The binder covered a long, largely hydrophobic stretch of helix on a Crp/Fnr family transcriptional regulator from an Armatimonadota bacterium, along with neighboring strands and loops. Scattered arginines and glutamines gave this surface its polar character. The binder itself was a 65-residue miniprotein with two helices. All structures here were generated by a model, and all effects on binding were predicted from them, not measured.

Target sequence: MPAVICEKLSDAPPALTLVREQIYLRKYRRGETIFLAGEQPEAVYSVRSGLVKLVAPSVSGREVITELYFPGEVFTLLNALHGEPYPCSGICLTDCELEVLSREAFQREVDRNAGIFITAMRTYQNKVRFQRHMLVELAVGTSERRAAMALLMLVDHLGSKVGGHALMPSLLTRQEFSEVIGTTVETAVRILSRFRKEGILSETAHTMTLDLAALRKLSGEEG

Starting binder: MQDEMLKEAEKLYDEIEELFEELEKKGDKGNKKLIKELIKIFSKFQQVKQEFIKEKLKEEKKKKK

This is the structural model for those sequences.
């Protein structure tokens, strides 16, 4: 029974399925820029495969991750509807295949059927909900709790669950992970080292194995 | 201050949820005014989030020389 449930990671449909005939695929290499901050929106993107990061300048002028987008998720939707320049840059964190829909085609479909907009906006609502929870924990919680929350979120998008453990690709550098959880890289390294010592996670060169019950306890999830 | 930034983020989040609820209740998928307002509030939430994270990181880095 649990094994069948663990192999169903998500029931959510691809966000651009309703306009499938109007999309095309574009391949990007790791590190390739999809768009730059300040550019006019030209398209809506959906991740077919790979991982995309959005980055914006910090106070120091160095760019930091503001959001991640995973397979099946749509990004640039708000800017495509409103027409405002991108506030951040989109960069492929891995090799990516992206579904691309022109801004004009997307606006026509949203104008005809707001249901497409509502469906796509559910993805953004879920991201905002997670971001809100992370902000609360940044204010009153610990970096360890935020790290556990982030690892669970990554497992939900990237992982294969087997029994009480999850297996996922190890795609983020320690610097990138620190940006996701809102702490220094030194603190993030210390936390992950502690999780390894306690058996909460283990890594090979490209894969991370995680104890889900331990992570849920650390994240403060209601049992 | 950070407490005020968190309160603003929570207020914006509540507004996002209210606008989504209103949009779903109407069943009118072409209500462009509500959609435009939702886009504006969503963008503002992201801005407040970024500023809050920046302030927290500045505090963490202050402990170093």

At the outset, the binder's first helix ran along target residues from Phe117 to Val136, while its second stretched from Phe117 and His82 to the loop around Thr183. Each candidate was built from and compared with the parent, meaning the best design so far. Replacements always refer to the binder. Residues numbered above 65 belong to the target, and lower numbers belong to the binder unless marked otherwise.

Y13R/F52Y ranked far lower than the starting design. Tyr13 had lain against Val128, Arg129 and Arg132, and Phe52 against Leu135, Leu138 and Ala139. The candidate could not be placed confidently, so its contacts were unknown. An arginine among target arginines might be repelled, and a hydroxyl might be unwelcome among aliphatic side chains.

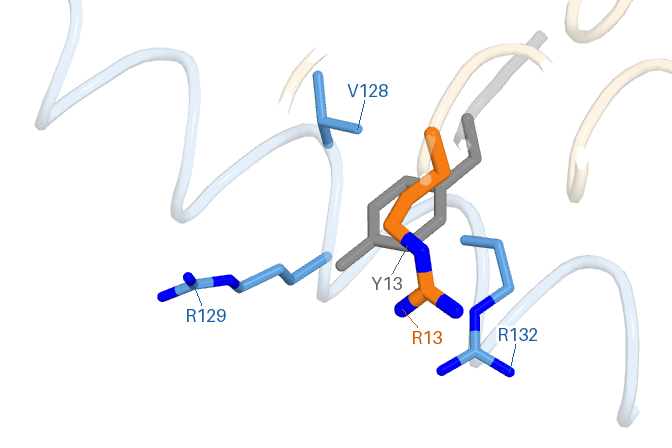
Y13R is shown with target Val128, Arg129 and Arg132, with the old side chain gray, the new one orange and target residues blue. These views use one predicted model apiece and draw its polar contacts as dashes; the text goes by what most predictions agree on, which may be fewer bonds.

E10W/F20Y/K54F scored below the parent. This complex was also too uncertain to interpret. Tryptophan could not preserve the salt bridge from Glu10 to Arg132, but the other replacements altered side chains touching Met121, Gln125 and target Val59, leaving the cause open.

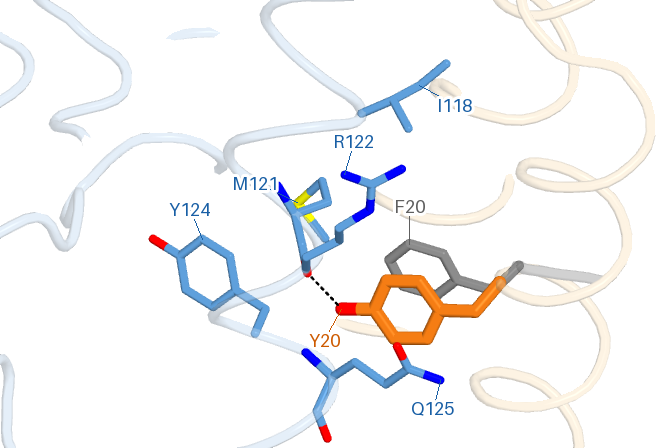
F20Y is shown near target Ile118, Met121, Arg122, Tyr124 and Gln125.

F20M/I53L was computed to be favorable, and this candidate became the parent. Met20 kept the phenylalanine's contacts with Met121 and Gln125 and also reached Arg122. Ile53 had only grazed Leu135 and Leu138, whereas Leu53 settled against Leu138 and target Val64. A flexible methionine and a differently branched leucine may have fitted the surface more closely, though their contributions could not be separated.

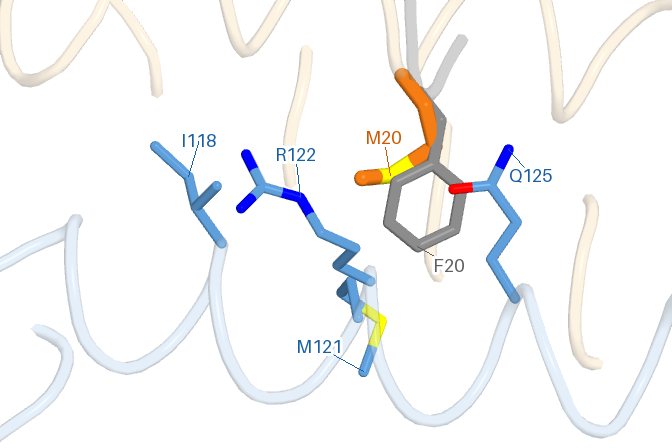
F20M is shown beside target Ile118, Met121, Arg122 and Gln125.

With F42M/F45Y/K49H, the candidate ranked lower. Phe42 had spanned Leu78, Met121, Tyr124, Gln125 and Val128, and methionine fell short of the last two. Tyr45 gained a hydrogen bond to the backbone of Arg132 but lost Leu135, while His49 lacked the lysine's bond to the backbone of Thr66. The new bond apparently did not make up for these losses.

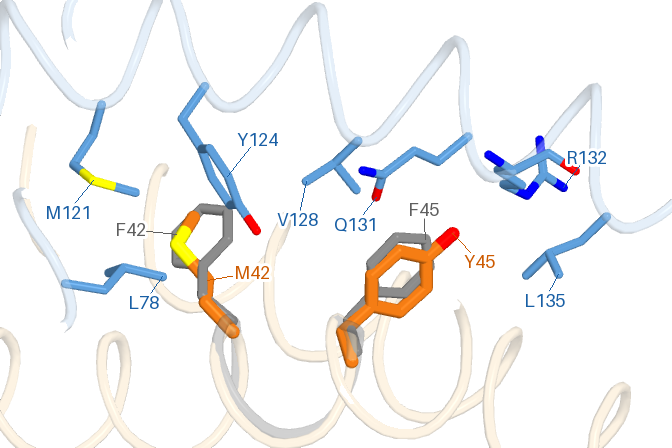
F42M and F45Y are shown among target Leu78, Met121, Tyr124, Val128, Gln131, Arg132 and Leu135.

L6F/F42Y/K64S was expected to hurt considerably. Phe6 added Ala139 to the leucine's contacts with Leu135 and Val136, and Ser64 gave up only a marginal approach to Thr184 and Glu186. Tyr42 lost Met121 and Gln125, which suggested, without isolating the cause, that a hydroxyl disturbed the ring's seat in this mostly nonpolar patch.

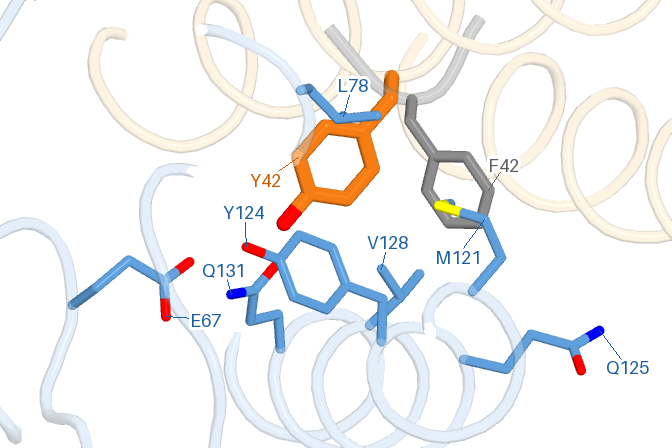
F42Y is shown with nearby target residues including Leu78, Met121, Tyr124, Gln125 and Val128.

K32F/F42T/Q50P scored far below the parent. Position 32 hardly met the target with either side chain, and the short Thr42 retained only Leu78 and Tyr124. Pro50 still touched Thr66, but proline lacks the backbone hydrogen that a helix needs. Both reduced packing and a strained helix were plausible costs.

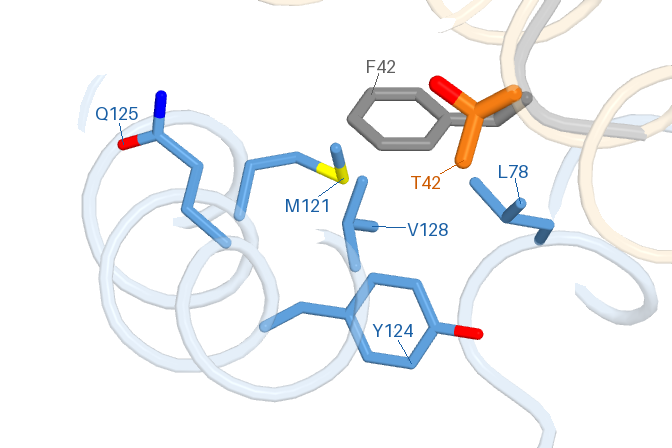
F42T is shown against target Leu78, Met121, Tyr124, Gln125 and Val128.

Q50I/K56Y/K61E ranked higher and was carried forward as the new parent. Ile50 extended the glutamine's contact with Thr66 to Pro87 and Cys88. Tyr56 gave up the lysine's bond to the backbone of Leu138 but packed against Leu138 and Gly182, hydrogen bonding to Arg146 and the Gly182 backbone. Glu61 turned a like-charge encounter with target Arg62 into a salt bridge. Each replacement made chemical sense, and none could claim the gain alone.

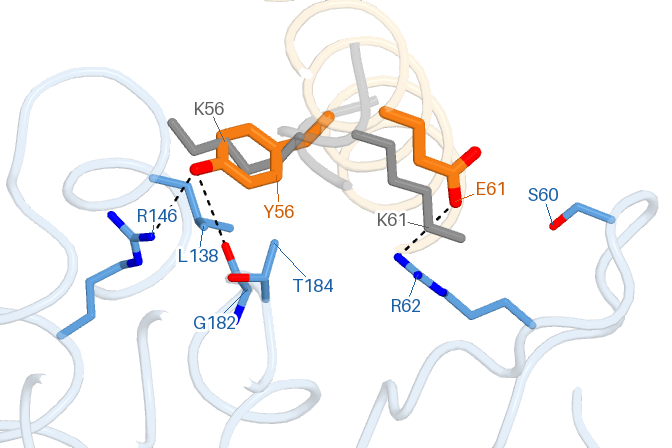
K56Y and K61E are shown with target residues including Arg62, Leu138, Arg146 and Gly182.

L6Y/E10Q/E17D was computed to be unfavorable. Tyr6 moved off Leu135 and toward Ala139 and Val140. Neutral Gln10 replaced the salt bridge to Arg132 with a hydrogen bond, and the shorter Asp17 kept its bond to Gln125 but no longer paired with Arg129. Either the shifted packing or the lost charge pairs could have been responsible.

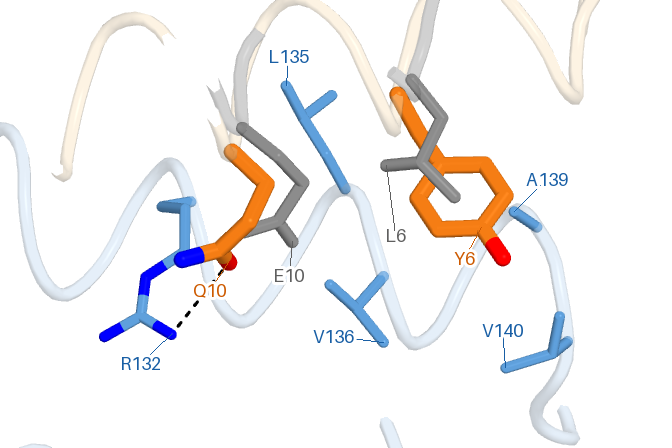
L6Y and E10Q are shown near target Arg132, Leu135, Val136, Ala139 and Val140.

The pair L6F/F45Y ranked far below the parent. Phe6 again added Ala139. Phe45 had rested on Val128, Gln131 and Arg132, but tyrosine held only Val128, and neighboring Gln46 lost its hydrogen bond to Gln131. This hinted at a site with little room for a hydroxyl, although L6F had also appeared in an earlier large decline.

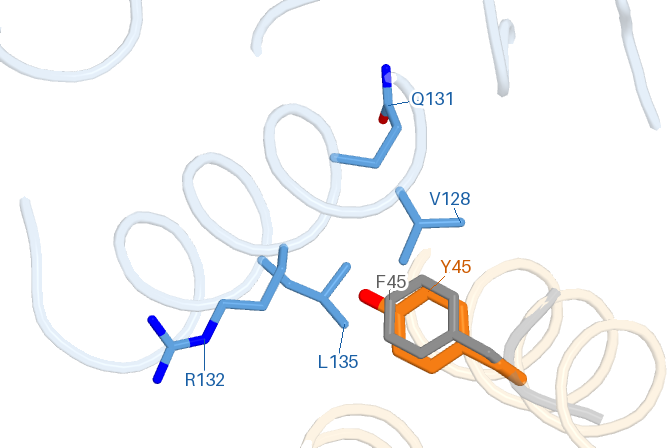
F45Y is shown beside target Val128, Gln131, Arg132 and Leu135.

M20F/F52M/Y56F was expected to hurt. The restored Phe20 touched the same residues as methionine, so its contacts explained nothing. Met52 kept Leu135 but lost Leu138. Phe56 stayed in the tyrosine's site yet, lacking the hydroxyl, made no hydrogen bonds to Arg146 or Gly182, which may have contributed.

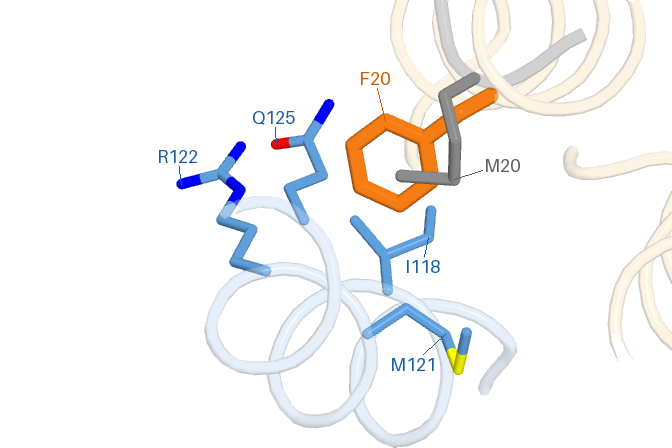
M20F is shown with target Ile118, Met121, Arg122 and Gln125.

For I35V/F42D/Y56V, the score fell below the parent's. Val35 still touched Phe117, while Val56 kept only Leu138. Asp42 hydrogen bonded to Tyr124 but left Met121, Gln125 and Val128. Shrinking two aromatic side chains and putting a charge on a greasy surface probably outweighed the new bond.

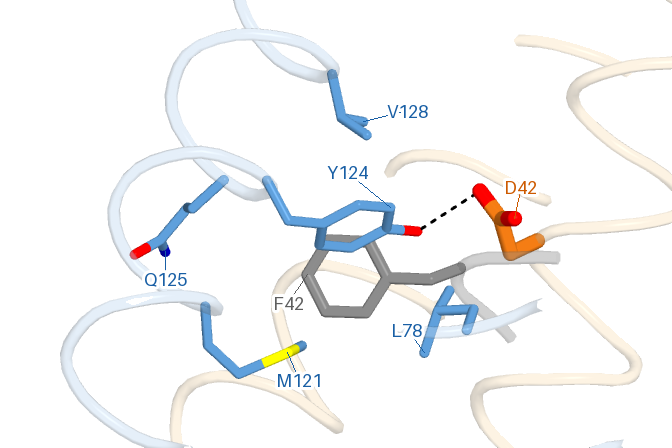
F42D is shown among target Leu78, Met121, Tyr124, Gln125 and Val128.

S43L/K65Q ranked about level with the parent, which was retained. Leu43 exchanged the serine's hydrogen bond to His82 for packing on Leu78 and His82, while Gln46 lost hold of Tyr124. Position 65 had no lasting contact either way. The gains and losses may simply have balanced.

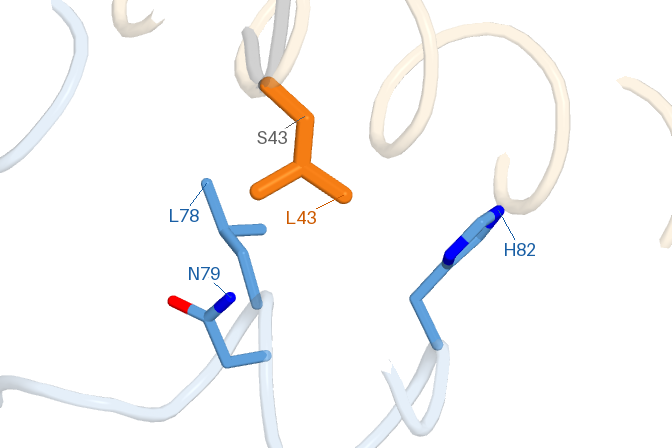
S43L is shown near target Leu78, Asn79 and His82.

I35Q/E60Q was expected neither to help nor to hurt, and it was not kept. Gln35 leaned on Phe117 as isoleucine had, suggesting that this end of the interface accepted a polar side chain. Neither Glu60 in the parent nor its replacement engaged the target steadily.

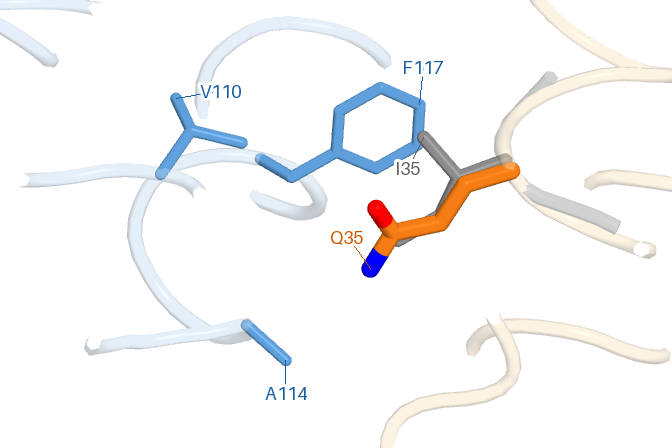
I35Q is shown beside target Val110, Ala114 and Phe117.

E10S/K32E scored much like the parent and was also set aside. Ser10 only brushed Arg132, giving up both the glutamate's packing and its salt bridge, and position 32 made no stable contact with either charge. The bridge to Arg132 therefore looked dispensable, perhaps because water competes well for exposed charges.

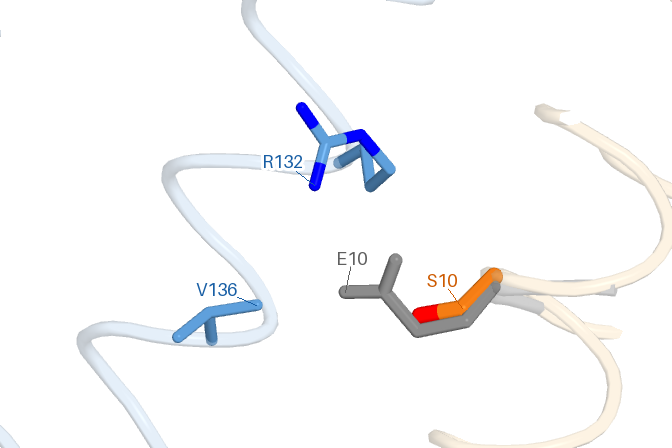
E10S is shown with target Arg132 and Val136.

Q46M/F52Y/Y56L was computed to be strongly unfavorable. Met46 packed on Glu67 and Tyr124 but could not reproduce the glutamine's hydrogen bonds to Tyr124 and Gln131. Leu56 kept only Leu138, losing the bonds to Arg146 and Gly182. Tyr52 retained its neighbors, Leu135 and Leu138, though its hydroxyl may have suited them poorly. The lost hydrogen bonds were the most visible cost.

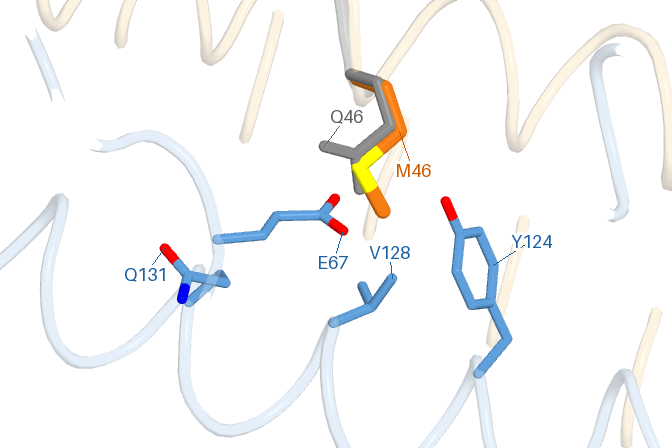
Q46M is shown among target Glu67, Tyr124, Val128 and Gln131.

The F45L/L53M candidate ranked much lower. Leu45 made no steady contact where phenylalanine had covered Val128, Gln131 and Arg132. Met53 kept target Val64 but traded Thr66 and Leu135 for Leu138. Contacts from Tyr13, Glu17 and Met20 were lost too, suggesting that the disturbance spread to the first helix.

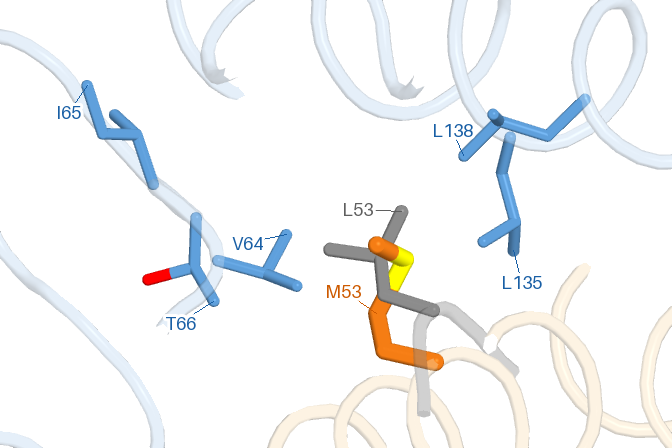
L53M is shown with target Val64, Ile65, Thr66, Leu135 and Leu138.

E17A/I35L/S43M was computed to be roughly neutral, so the parent stood. Ala17 gave up the hydrogen bond to Gln125 and the salt bridge to Arg129. Leu35 shifted from Phe117 to Val110, Ala114 and Met121, while Met43 left His82 for Leu78, Asn79 and Glu84. Either the lost interactions mattered little or the new packing offset them.

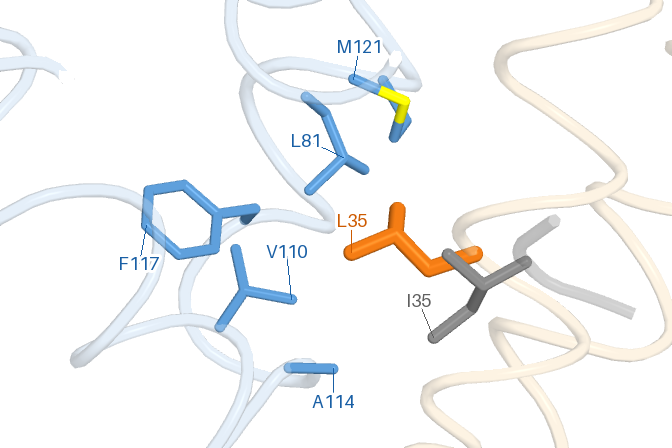
I35L is shown near target Leu81, Val110, Ala114, Phe117 and Met121.

I35V/F45A was expected to hurt substantially. Val35 preserved the contact with Phe117, whereas Ala45 was too small to hold Val128, Gln131 or Arg132, and nearby Phe42 and Gln46 lost contacts as well. Since position 35 had tolerated other changes, removal of the Phe45 ring was the likelier cause.

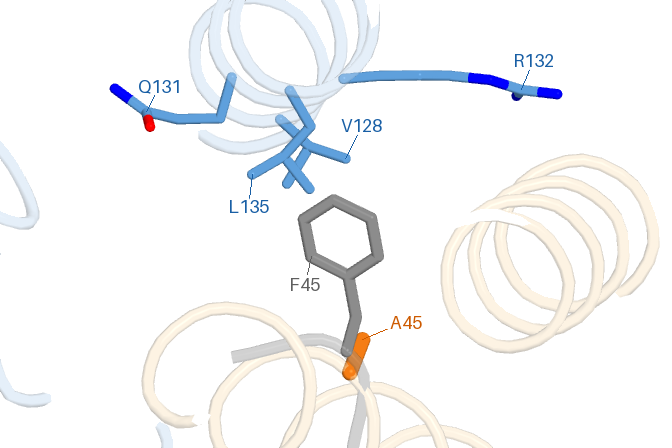
F45A is shown beside target Val128, Gln131, Arg132 and Leu135.

The best design overall carried F20M/Q50I/I53L/K56Y/K61E. It ranked far higher than the starting binder, and its interface was predicted with confidence.

Final binder: MQDEMLKEAEKLYDEIEELMEELEKKGDKGNKKLIKELIKIFSKFQQVKIEFLKEYLKEEEKKKK

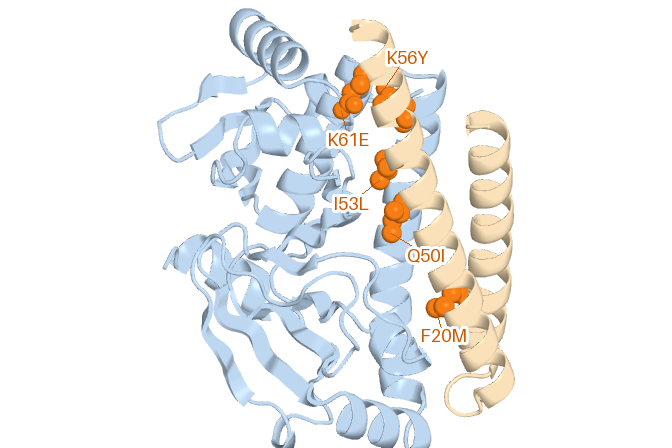
The final complex is shown with the target pale blue, the binder pale orange and the side chains that differ from the start as orange spheres.

The predictions favored an aromatic center, with Phe42 spread over Leu78, Met121, Tyr124, Gln125 and Val128, and Phe45 over Val128, Gln131 and Arg132. Every candidate that changed either ranked lower, whether the side chain was smaller, charged or hydroxylated, although other replacements always came along. Around this center, the favored design kept Leu6 and Phe52 on Leu135 and Tyr13 beside Arg129 and Arg132. It placed Met20 on Met121, Ile50 on Pro87 and Cys88, and Leu53 on target Val64.

The favored polar groups had well-placed partners: Gln46 with Tyr124 and Gln131, Lys49 with Thr66 and Glu67, Tyr56 with Arg146 and Gly182, and Glu61 with target Arg62. Positions 32, 35, 43, 60 and 65 appeared permissive, and the salt bridges from positions 10 and 17 could each be lost with little predicted change. On the same evidence, the things to avoid were aromatics at position 6, tyrosine at 42, 45 or 52, loss of the Tyr56 hydroxyl, proline within the second helix, and positive charge facing the target's arginines.